Target: acyl carrier protein from *Ruminococcus*

Target sequence: MKVDIERVIEIIREELCVDDDVEINGDTKLRQELEMDSLDTISLISALEDEYDINEELNYTDLITVNDIVDVIKQYV

Starting nanobody, with both chains numbered sequentially: QVQLQESGGGLVQAGGSLRLSCAASGNTSGFNDVGWYRQAPGKEREFVAAISRRGLTAYADSVKGRFTISRDNAKNTVYLQMNSLKPEDTAVYYCASERKRYWGQGTQVTVSS

Folding the sequences together gives this model.
């Protein structure tokens, strides 16, 4: 099953309240460029689990970039 | 607009326990993911614990095993159970919601030796 990175980016913008004029792509660093903290992380993970109907807790350790999120989701879809 | 009110702070001896509450009122549709932060005098506000809309939790390393965050969605309330309190836990504790857009007024926790 294909995970659509553009949909993942849409979810990231919503959950982290990222302005539309800020560039987000697969190489964007979550903590360094989008200032994601621990509350942001659990919010984003919860939203992704809802979007992709994932019934188990995602392994979100070592999530550095947007591509890392996509790779983790692919393990469950 | 959601309004947040912390309660449950106070003075407690080291080793003691307190339970903080973060109650939401007003437009609670934005009361999904909630975090607790604290600020000691002369220090920057720091993350303590968070709970997602689905109940996923995260904790700062300094509080793991001692603090437990929970929620009662029917009451629009999030709790922070603080056990084995230490003097270094002394701070004003704030809850935050809606991507840290909304903050409570804070509740003072003082832990004496």
């Amino acid at each position: 099953m294909k995970v659509d990175i553009e949909r993942v980016i849409e979810i990231i913008r919503e959950e982290l309240c990222v302005d539309d004029d800020v560039e987000i792509n697969g190489d964007t660093k979550l903590r360094q460029e989008l200032e994601m903290d621990s509350l942001d992380t659990i919010s984003l993970i919860s939203a992704l689990e809802d979007e992709y109907d994932i019934n188990e807790e995602l392994n979100y350790t070592d999530l550095i970039t947007v591509n890392d999120i996509v790779d983790v989701i692919k393990q469950y879809v | 607009q959601v309004q947040l009110q912390e309660s449950g702070g106070g003075l407690v001896q080291a080793g003691g326990s307190l339970r903080l509450s973060c109650a939401a009122s007003g437009n609670t549709s934005g009361f999904n993911d909630v975090g607790w932060y604290r600020q000691a005098p002369g220090k920057e506000r720091e993350f303590v614990a968070a709970i997602s809309r689905r109940g996923l939790t995260a904790y700062a390393d300094s509080v793991k095993g001692r603090f437990t965050i929970s929620r009662d969605n029917a009451k629009n309330t999030v709790y922070l159970q603080m056990n084995s309190l230490k003097p270094e836990d002394t701070a004003v504790y704030y809850c935050a919601s809606e991507r840290k857009r909304y903050w409570g007024q804070g509740t003072q926790v003082t832990v004496s030796s």

The effects reported here are what a structure prediction model expects, computed rather than measured, and real binding may differ.

## Trial 1: V34→F

With V34→F, binding was predicted to improve over the starting design, the first running best. V34 sits in CDR1, where it made only marginal contact with the target's L39. F34 stayed just as marginal, so the listed contacts do not account for the gain. At most, the larger aromatic ring may have helped indirectly, by filling space within the binder. F34 was carried forward.

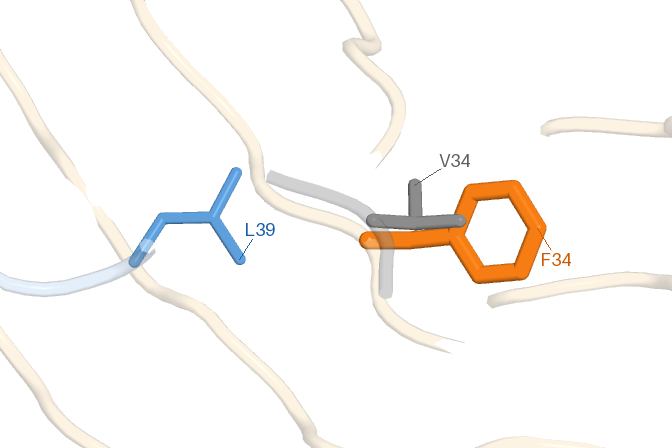
Close-up of V34→F near the target's L39, with the old side chain in gray, the new one in orange and the target residue in blue. The close-ups each come from a single predicted structure, whose polar contacts are dashed; the description keeps to bonds found in a majority of the models.

## Trial 2: R53→A

The CDR2 mutation R53→A was worth a look because it was predicted to impair binding relative to the running best. R53 had formed a salt bridge with the target's E15 and packed against its S46. A53 kept no steady contact with the target. Alanine is small and uncharged, so the likely cost was the loss of a positive charge facing an acidic residue. R53 was retained.

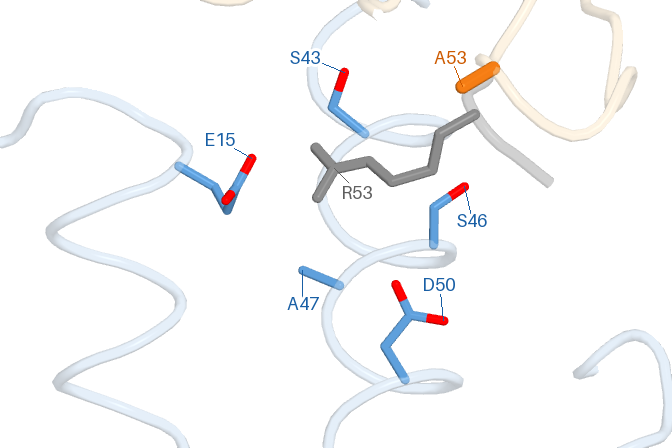
Close-up of R53→A with the target's E15, S43, S46, A47 and D50.

## Trial 3: S97→D

The S97→D variant was flagged as probably looser than the running best. S97 lies in CDR3, at the margin of the interface, with only a slight contact to the target's L39. D97 had the same slight contact, so nothing at this position directly explains the predicted loss. One possible reason is that a new negative charge is unwelcome near a target surface rich in acidic residues. S97 stayed in place.

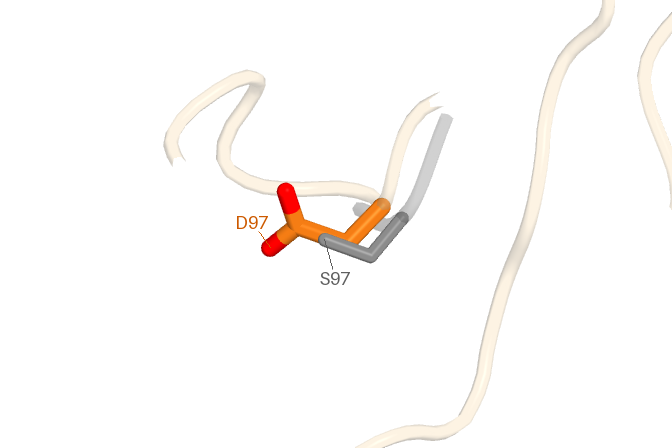
Close-up of S97→D, where no target residue is close enough to be drawn.

## Trial 4: R99→K

According to the prediction, R99→K made the binder better at holding the target than the running best. In CDR3, R99 had formed a salt bridge with the target's E15, and its side chain had hydrogen-bonded to the backbone of E14. K99 formed its salt bridge with E14 instead, while still packing against E15 and C17. Both side chains are positively charged, which suits this acidic stretch, but the contacts do not show why lysine should be preferred to arginine. K99 joined F34 in the running best.

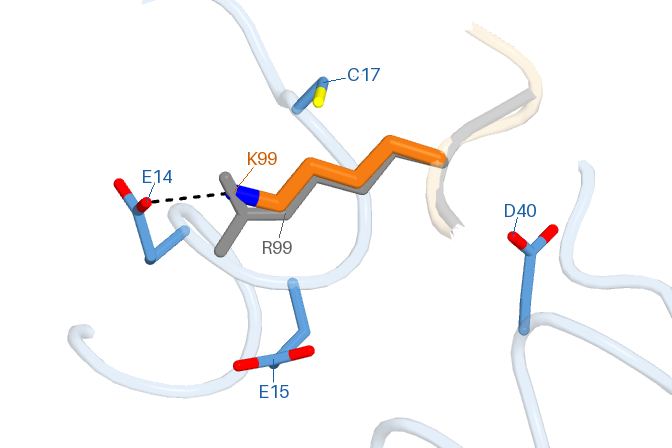
Close-up of R99→K with the target's E14, E15, C17 and D40.

## Trial 5: G35→M and L56→F

The double variant G35→M with L56→F was predicted to bind the target much worse than the running best. G35, in CDR1, had only grazed the target's L39. L56, in CDR2, had packed against I42, I45 and E57, a largely hydrophobic site suited to leucine. The model gave no reliable placement for the new variant, so its contacts cannot be described. Both mutations add bulk, which may have been hard to accommodate, but the trial does not show which one mattered. G35 and L56 were kept.

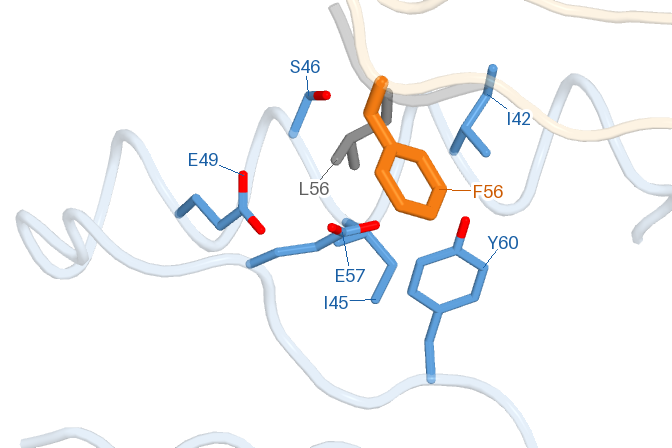
Close-up of L56→F, laid onto the earlier design's pose, with the target's I42, I45, S46, E49, E57 and Y60.

## Trial 6: R54→L

With R54→L, binding was predicted to deteriorate severely against the running best. R54, in CDR2, had formed salt bridges with the target's E49 and D50, packed against S46 and E49, and hydrogen-bonded through its side chain to the backbone of I54. L54 retained only packing, against S46 and D50. Elsewhere, the binder's K99 gained packing against E14, which evidently did not compensate. The probable reason is that leucine cannot offer the positive charge that had paired with two acidic residues. R54 was retained.

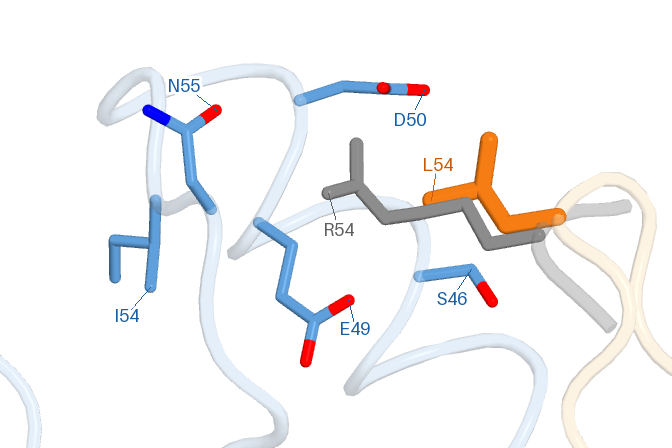
Close-up of R54→L with the target's S46, E49, D50, I54 and N55.

## Trial 7: A58→V

The mutation A58→V was of interest because it was predicted to impair binding relative to the running best. A58, near the end of CDR2, had made only light contact with the target's S38 and I42. The larger V58 packed against both, and the binder's L56 gained contact with Y60. The binder's D33 also no longer sat close to the like-charged E15. These changes look favorable on paper, so the contacts do not explain the predicted loss. A58 remained.

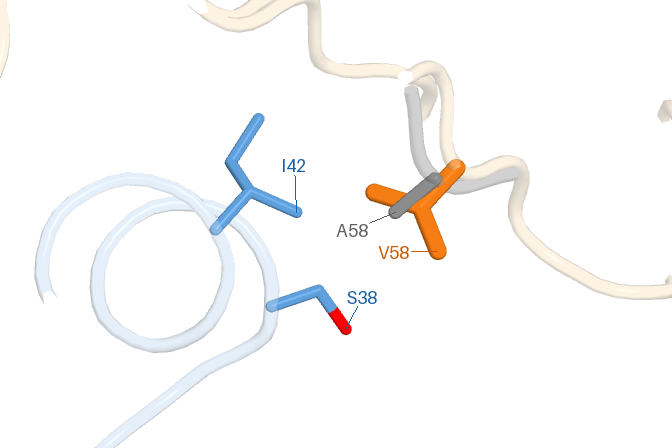
Close-up of A58→V with the target's S38 and I42.

## Trial 8: A50→P and K100→H

The pair A50→P and K100→H was flagged as probably far looser than the running best. A50, in CDR2, had packed against the target's L39 and I42, where a small nonpolar side chain fits the hydrophobic surroundings. K100, in CDR3, had formed salt bridges with D37 and D40. No dependable pose was obtained for the variant, so the new contacts are unknown. Proline's rigidity and histidine's weaker positive charge are both plausible liabilities, and the trial cannot separate them. A50 and K100 were restored.

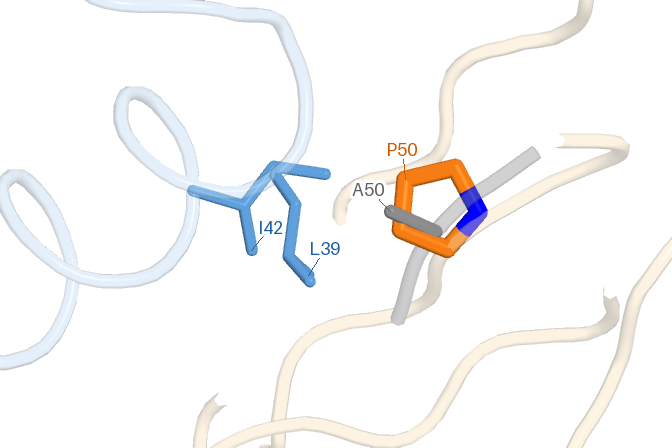
Close-up of A50→P with the target's L39 and I42.

## Trial 9: R53→S and E98→K

According to the prediction, combining R53→S with E98→K made the binder much worse at holding the target than the running best. In CDR2, S53 lost the arginine's salt bridge with the target's E15 and its packing against S46. In CDR3, E98 had sat near E15 with the same negative charge, whereas K98 formed a salt bridge with E15 and packed against S43. The new charge pairing therefore did not rescue the variant. Loss of the positive charge at position 53 may have contributed, as R53→A alone was also predicted to weaken binding, but the share due to each mutation is unresolved. Neither was kept.

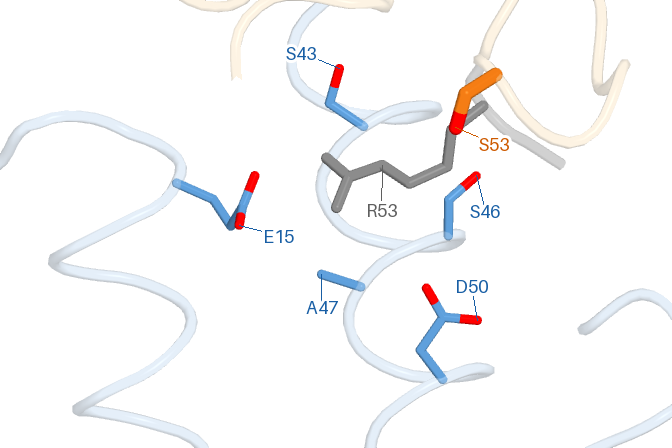
Close-up of R53→S with the target's E15, S43, S46, A47 and D50.

## Trial 10: D33→E and A50→Y

The variant carrying D33→E and A50→Y was predicted to bind the target much worse than the running best. D33, in CDR1, had hydrogen-bonded to the target's S43 and packed against it, despite lying close to the like-charged E15. A50 had packed against L39 and I42. The model could not place the variant reliably, leaving its contacts undefined. Both new side chains are larger, most strikingly tyrosine in place of alanine, so crowding is a reasonable suspicion, though neither mutation was tested alone. D33 and A50 stayed.

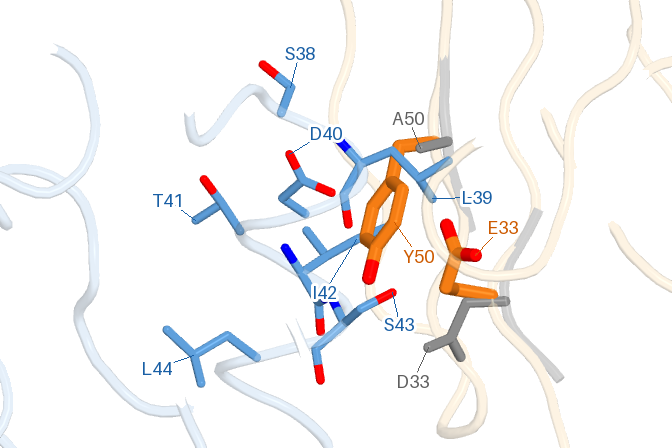
Close-up of A50→Y and D33→E, laid onto the earlier design's pose, with the target's S38, L39, D40, T41, I42, S43 and L44.

## Trial 11: R53→P

With R53→P, binding was predicted to deteriorate sharply versus the running best. R53 had again supplied the salt bridge with the target's E15 and the packing against S46. The new variant had no trustworthy pose, so what P53 touched is uncertain. Like alanine and serine, proline carries no charge to pair with E15, and its rigidity may have added a further penalty within CDR2. R53 was retained.

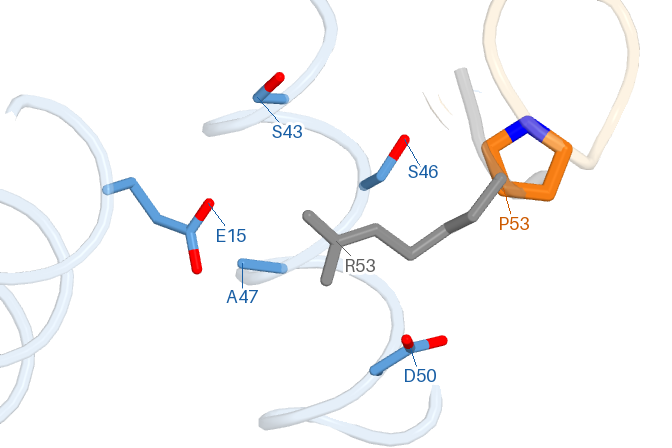
Close-up of R53→P with the target's E15, S43, S46, A47 and D50.

## Trial 12: R54→K and S97→W

The double variant R54→K with S97→W merited attention because it was predicted to impair binding relative to the running best. In CDR2, K54 kept the packing against the target's S46 and E49 and the salt bridge with D50, but lost the salt bridge with E49 and the hydrogen bond to the backbone of I54. In CDR3, W97 lost even the slight contact that S97 had made with L39. Lysine preserves the charge but not all of arginine's polar contacts, which may explain part of the loss. The effect of tryptophan cannot be separated from it. Both original residues were kept.

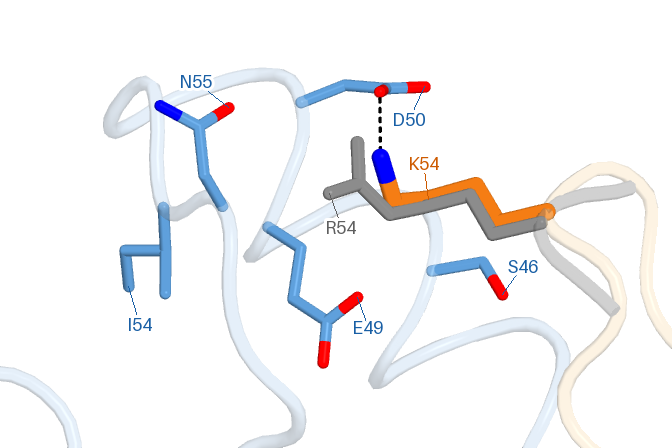
Close-up of R54→K with the target's S46, E49, D50, I54 and N55.

## Trial 13: S52→G

The S52→G variant was flagged as probably looser than the running best. S52, in CDR2, had packed against the target's I42 and hydrogen-bonded to S46. G52 only skimmed I42. Nearby contacts shifted: the binder's Y37 gained L39, L56 gained Y60 but lost E57, and A58 took up packing against I42 as A50 lost it. Glycine has no side chain to replace serine's polar group, which is the simplest explanation for the predicted loss. S52 was retained.

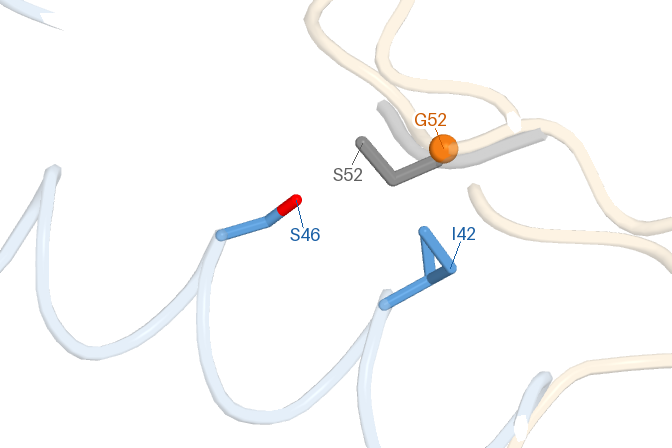
Close-up of S52→G with the target's I42 and S46.

## Trial 14: N32→H and G55→N

According to the prediction, N32→H together with G55→N made the binder better at holding the target than the running best. Position 32 lies in CDR1 and position 55 in CDR2. Neither residue had steady contact with the target before the change, and neither gained any after it. The contacts therefore offer no explanation, and the benefit cannot be assigned to one mutation or the other. H32 and N55 were carried forward with F34 and K99.

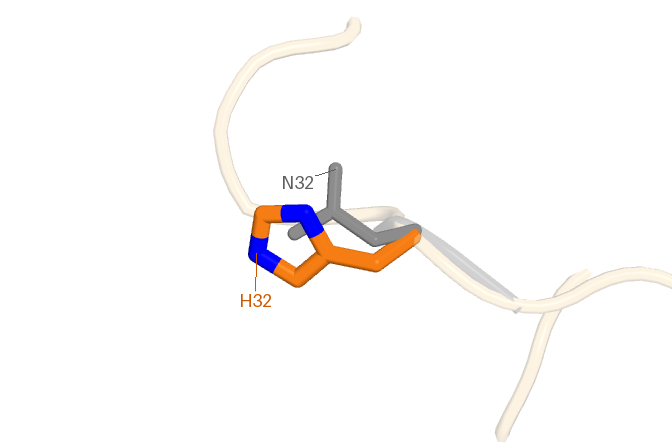
Close-up of N32→H, where no target residue is close enough to be drawn.

## Trial 15: R101→A

The R101→A variant was predicted to bind the target about as well as the running best. R101 is in CDR3 but had no steady contact with the target, and A101 had none either. Removing a positive charge here apparently cost little because that charge was not engaged with the target. With no predicted gain, R101 was left in place.

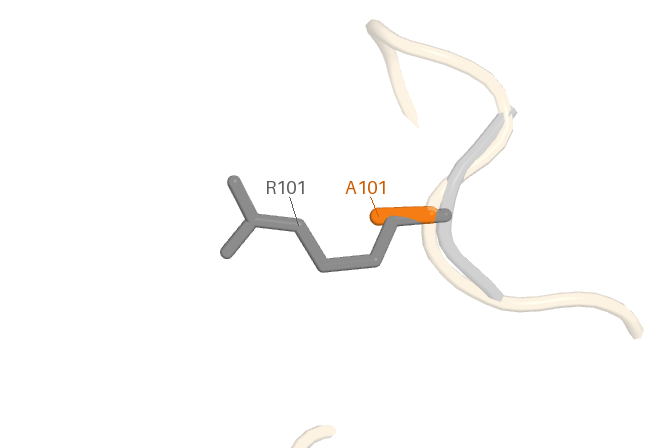
Close-up of R101→A, where no target residue is close enough to be drawn.

## Trial 16: K100→Y

With K100→Y, binding was predicted to deteriorate versus the running best. K100, in CDR3, had formed salt bridges with the target's D37 and D40. Y100 hydrogen-bonded to D37 and packed against it, but the contact with D40 disappeared. The neighboring K99 also lost its salt bridge with E14, while E98 no longer sat near the like-charged E15. Tyrosine can offer polarity and an aromatic surface but not a positive charge, probably a poor exchange between two aspartates. K100 was retained.

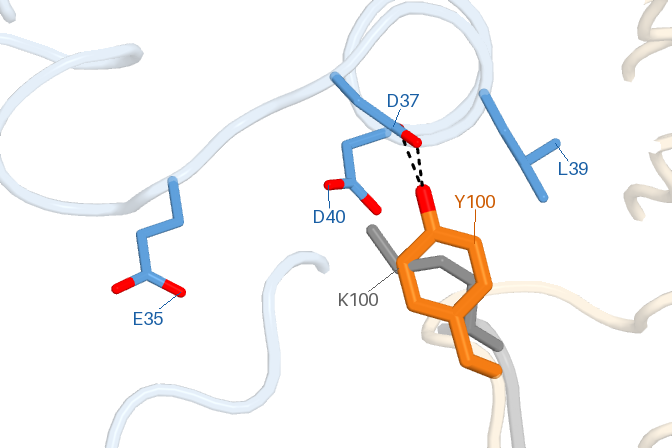
Close-up of K100→Y with the target's E35, D37, L39 and D40.

## Final design

The overall best was the variant from trial 14, carrying V34→F, R99→K, N32→H and G55→N. It was predicted to bind far better than the starting design, with moderate confidence in the modelled interface.

Final sequence: QVQLQESGGGLVQAGGSLRLSCAASGNTSGFHDFGWYRQAPGKEREFVAAISRRNLTAYADSVKGRFTISRDNAKNTVYLQMNSLKPEDTAVYYCASEKKRYWGQGTQVTVSS

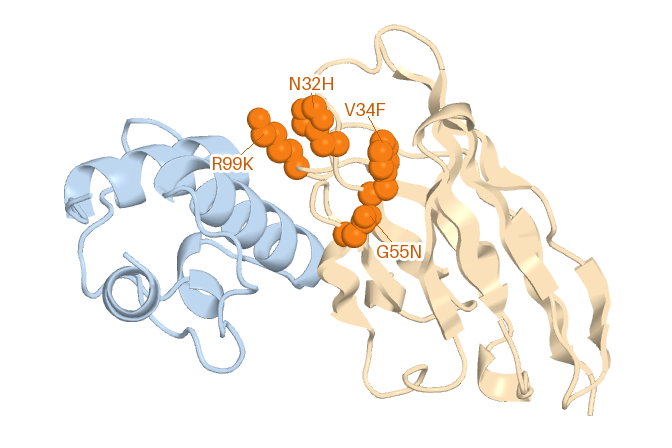
The whole final complex, with the target in pale blue, the binder in pale orange and the side chains that differ from the start as orange spheres.

## What this target wants from a binder

The predictions favor positive side chains facing the target's acidic residues. In CDR2, R53 pairs with E15, and every replacement tried there was uncharged and predicted to be worse, though serine was tested only alongside another mutation. R54 spans E49 and D50. Leucine was strongly disfavored there, and lysine fared less badly, but in a variant that also changed S97. In CDR3, K99 meets E14 and K100 meets D37 and D40. Lysine was favored over arginine at position 99, while tyrosine was a poor substitute at position 100.

Between these charges, the predictions favor keeping small or compact side chains. S52 supplies a polar contact to S46, and glycine did not replace it. A50 and L56 pack around I42, and the bulkier or more rigid replacements tried there failed, although always in combination with other mutations. Added packing was no guarantee either, since A58→V gained contacts and was still predicted to be worse.

The changes to avoid are therefore loss of positive charge at positions 53, 54 and 100, and, more tentatively, added negative charge at position 97. Positions away from the direct contacts still deserve testing: V34→F and the N32→H and G55→N pair were predicted to help for reasons the contacts do not reveal.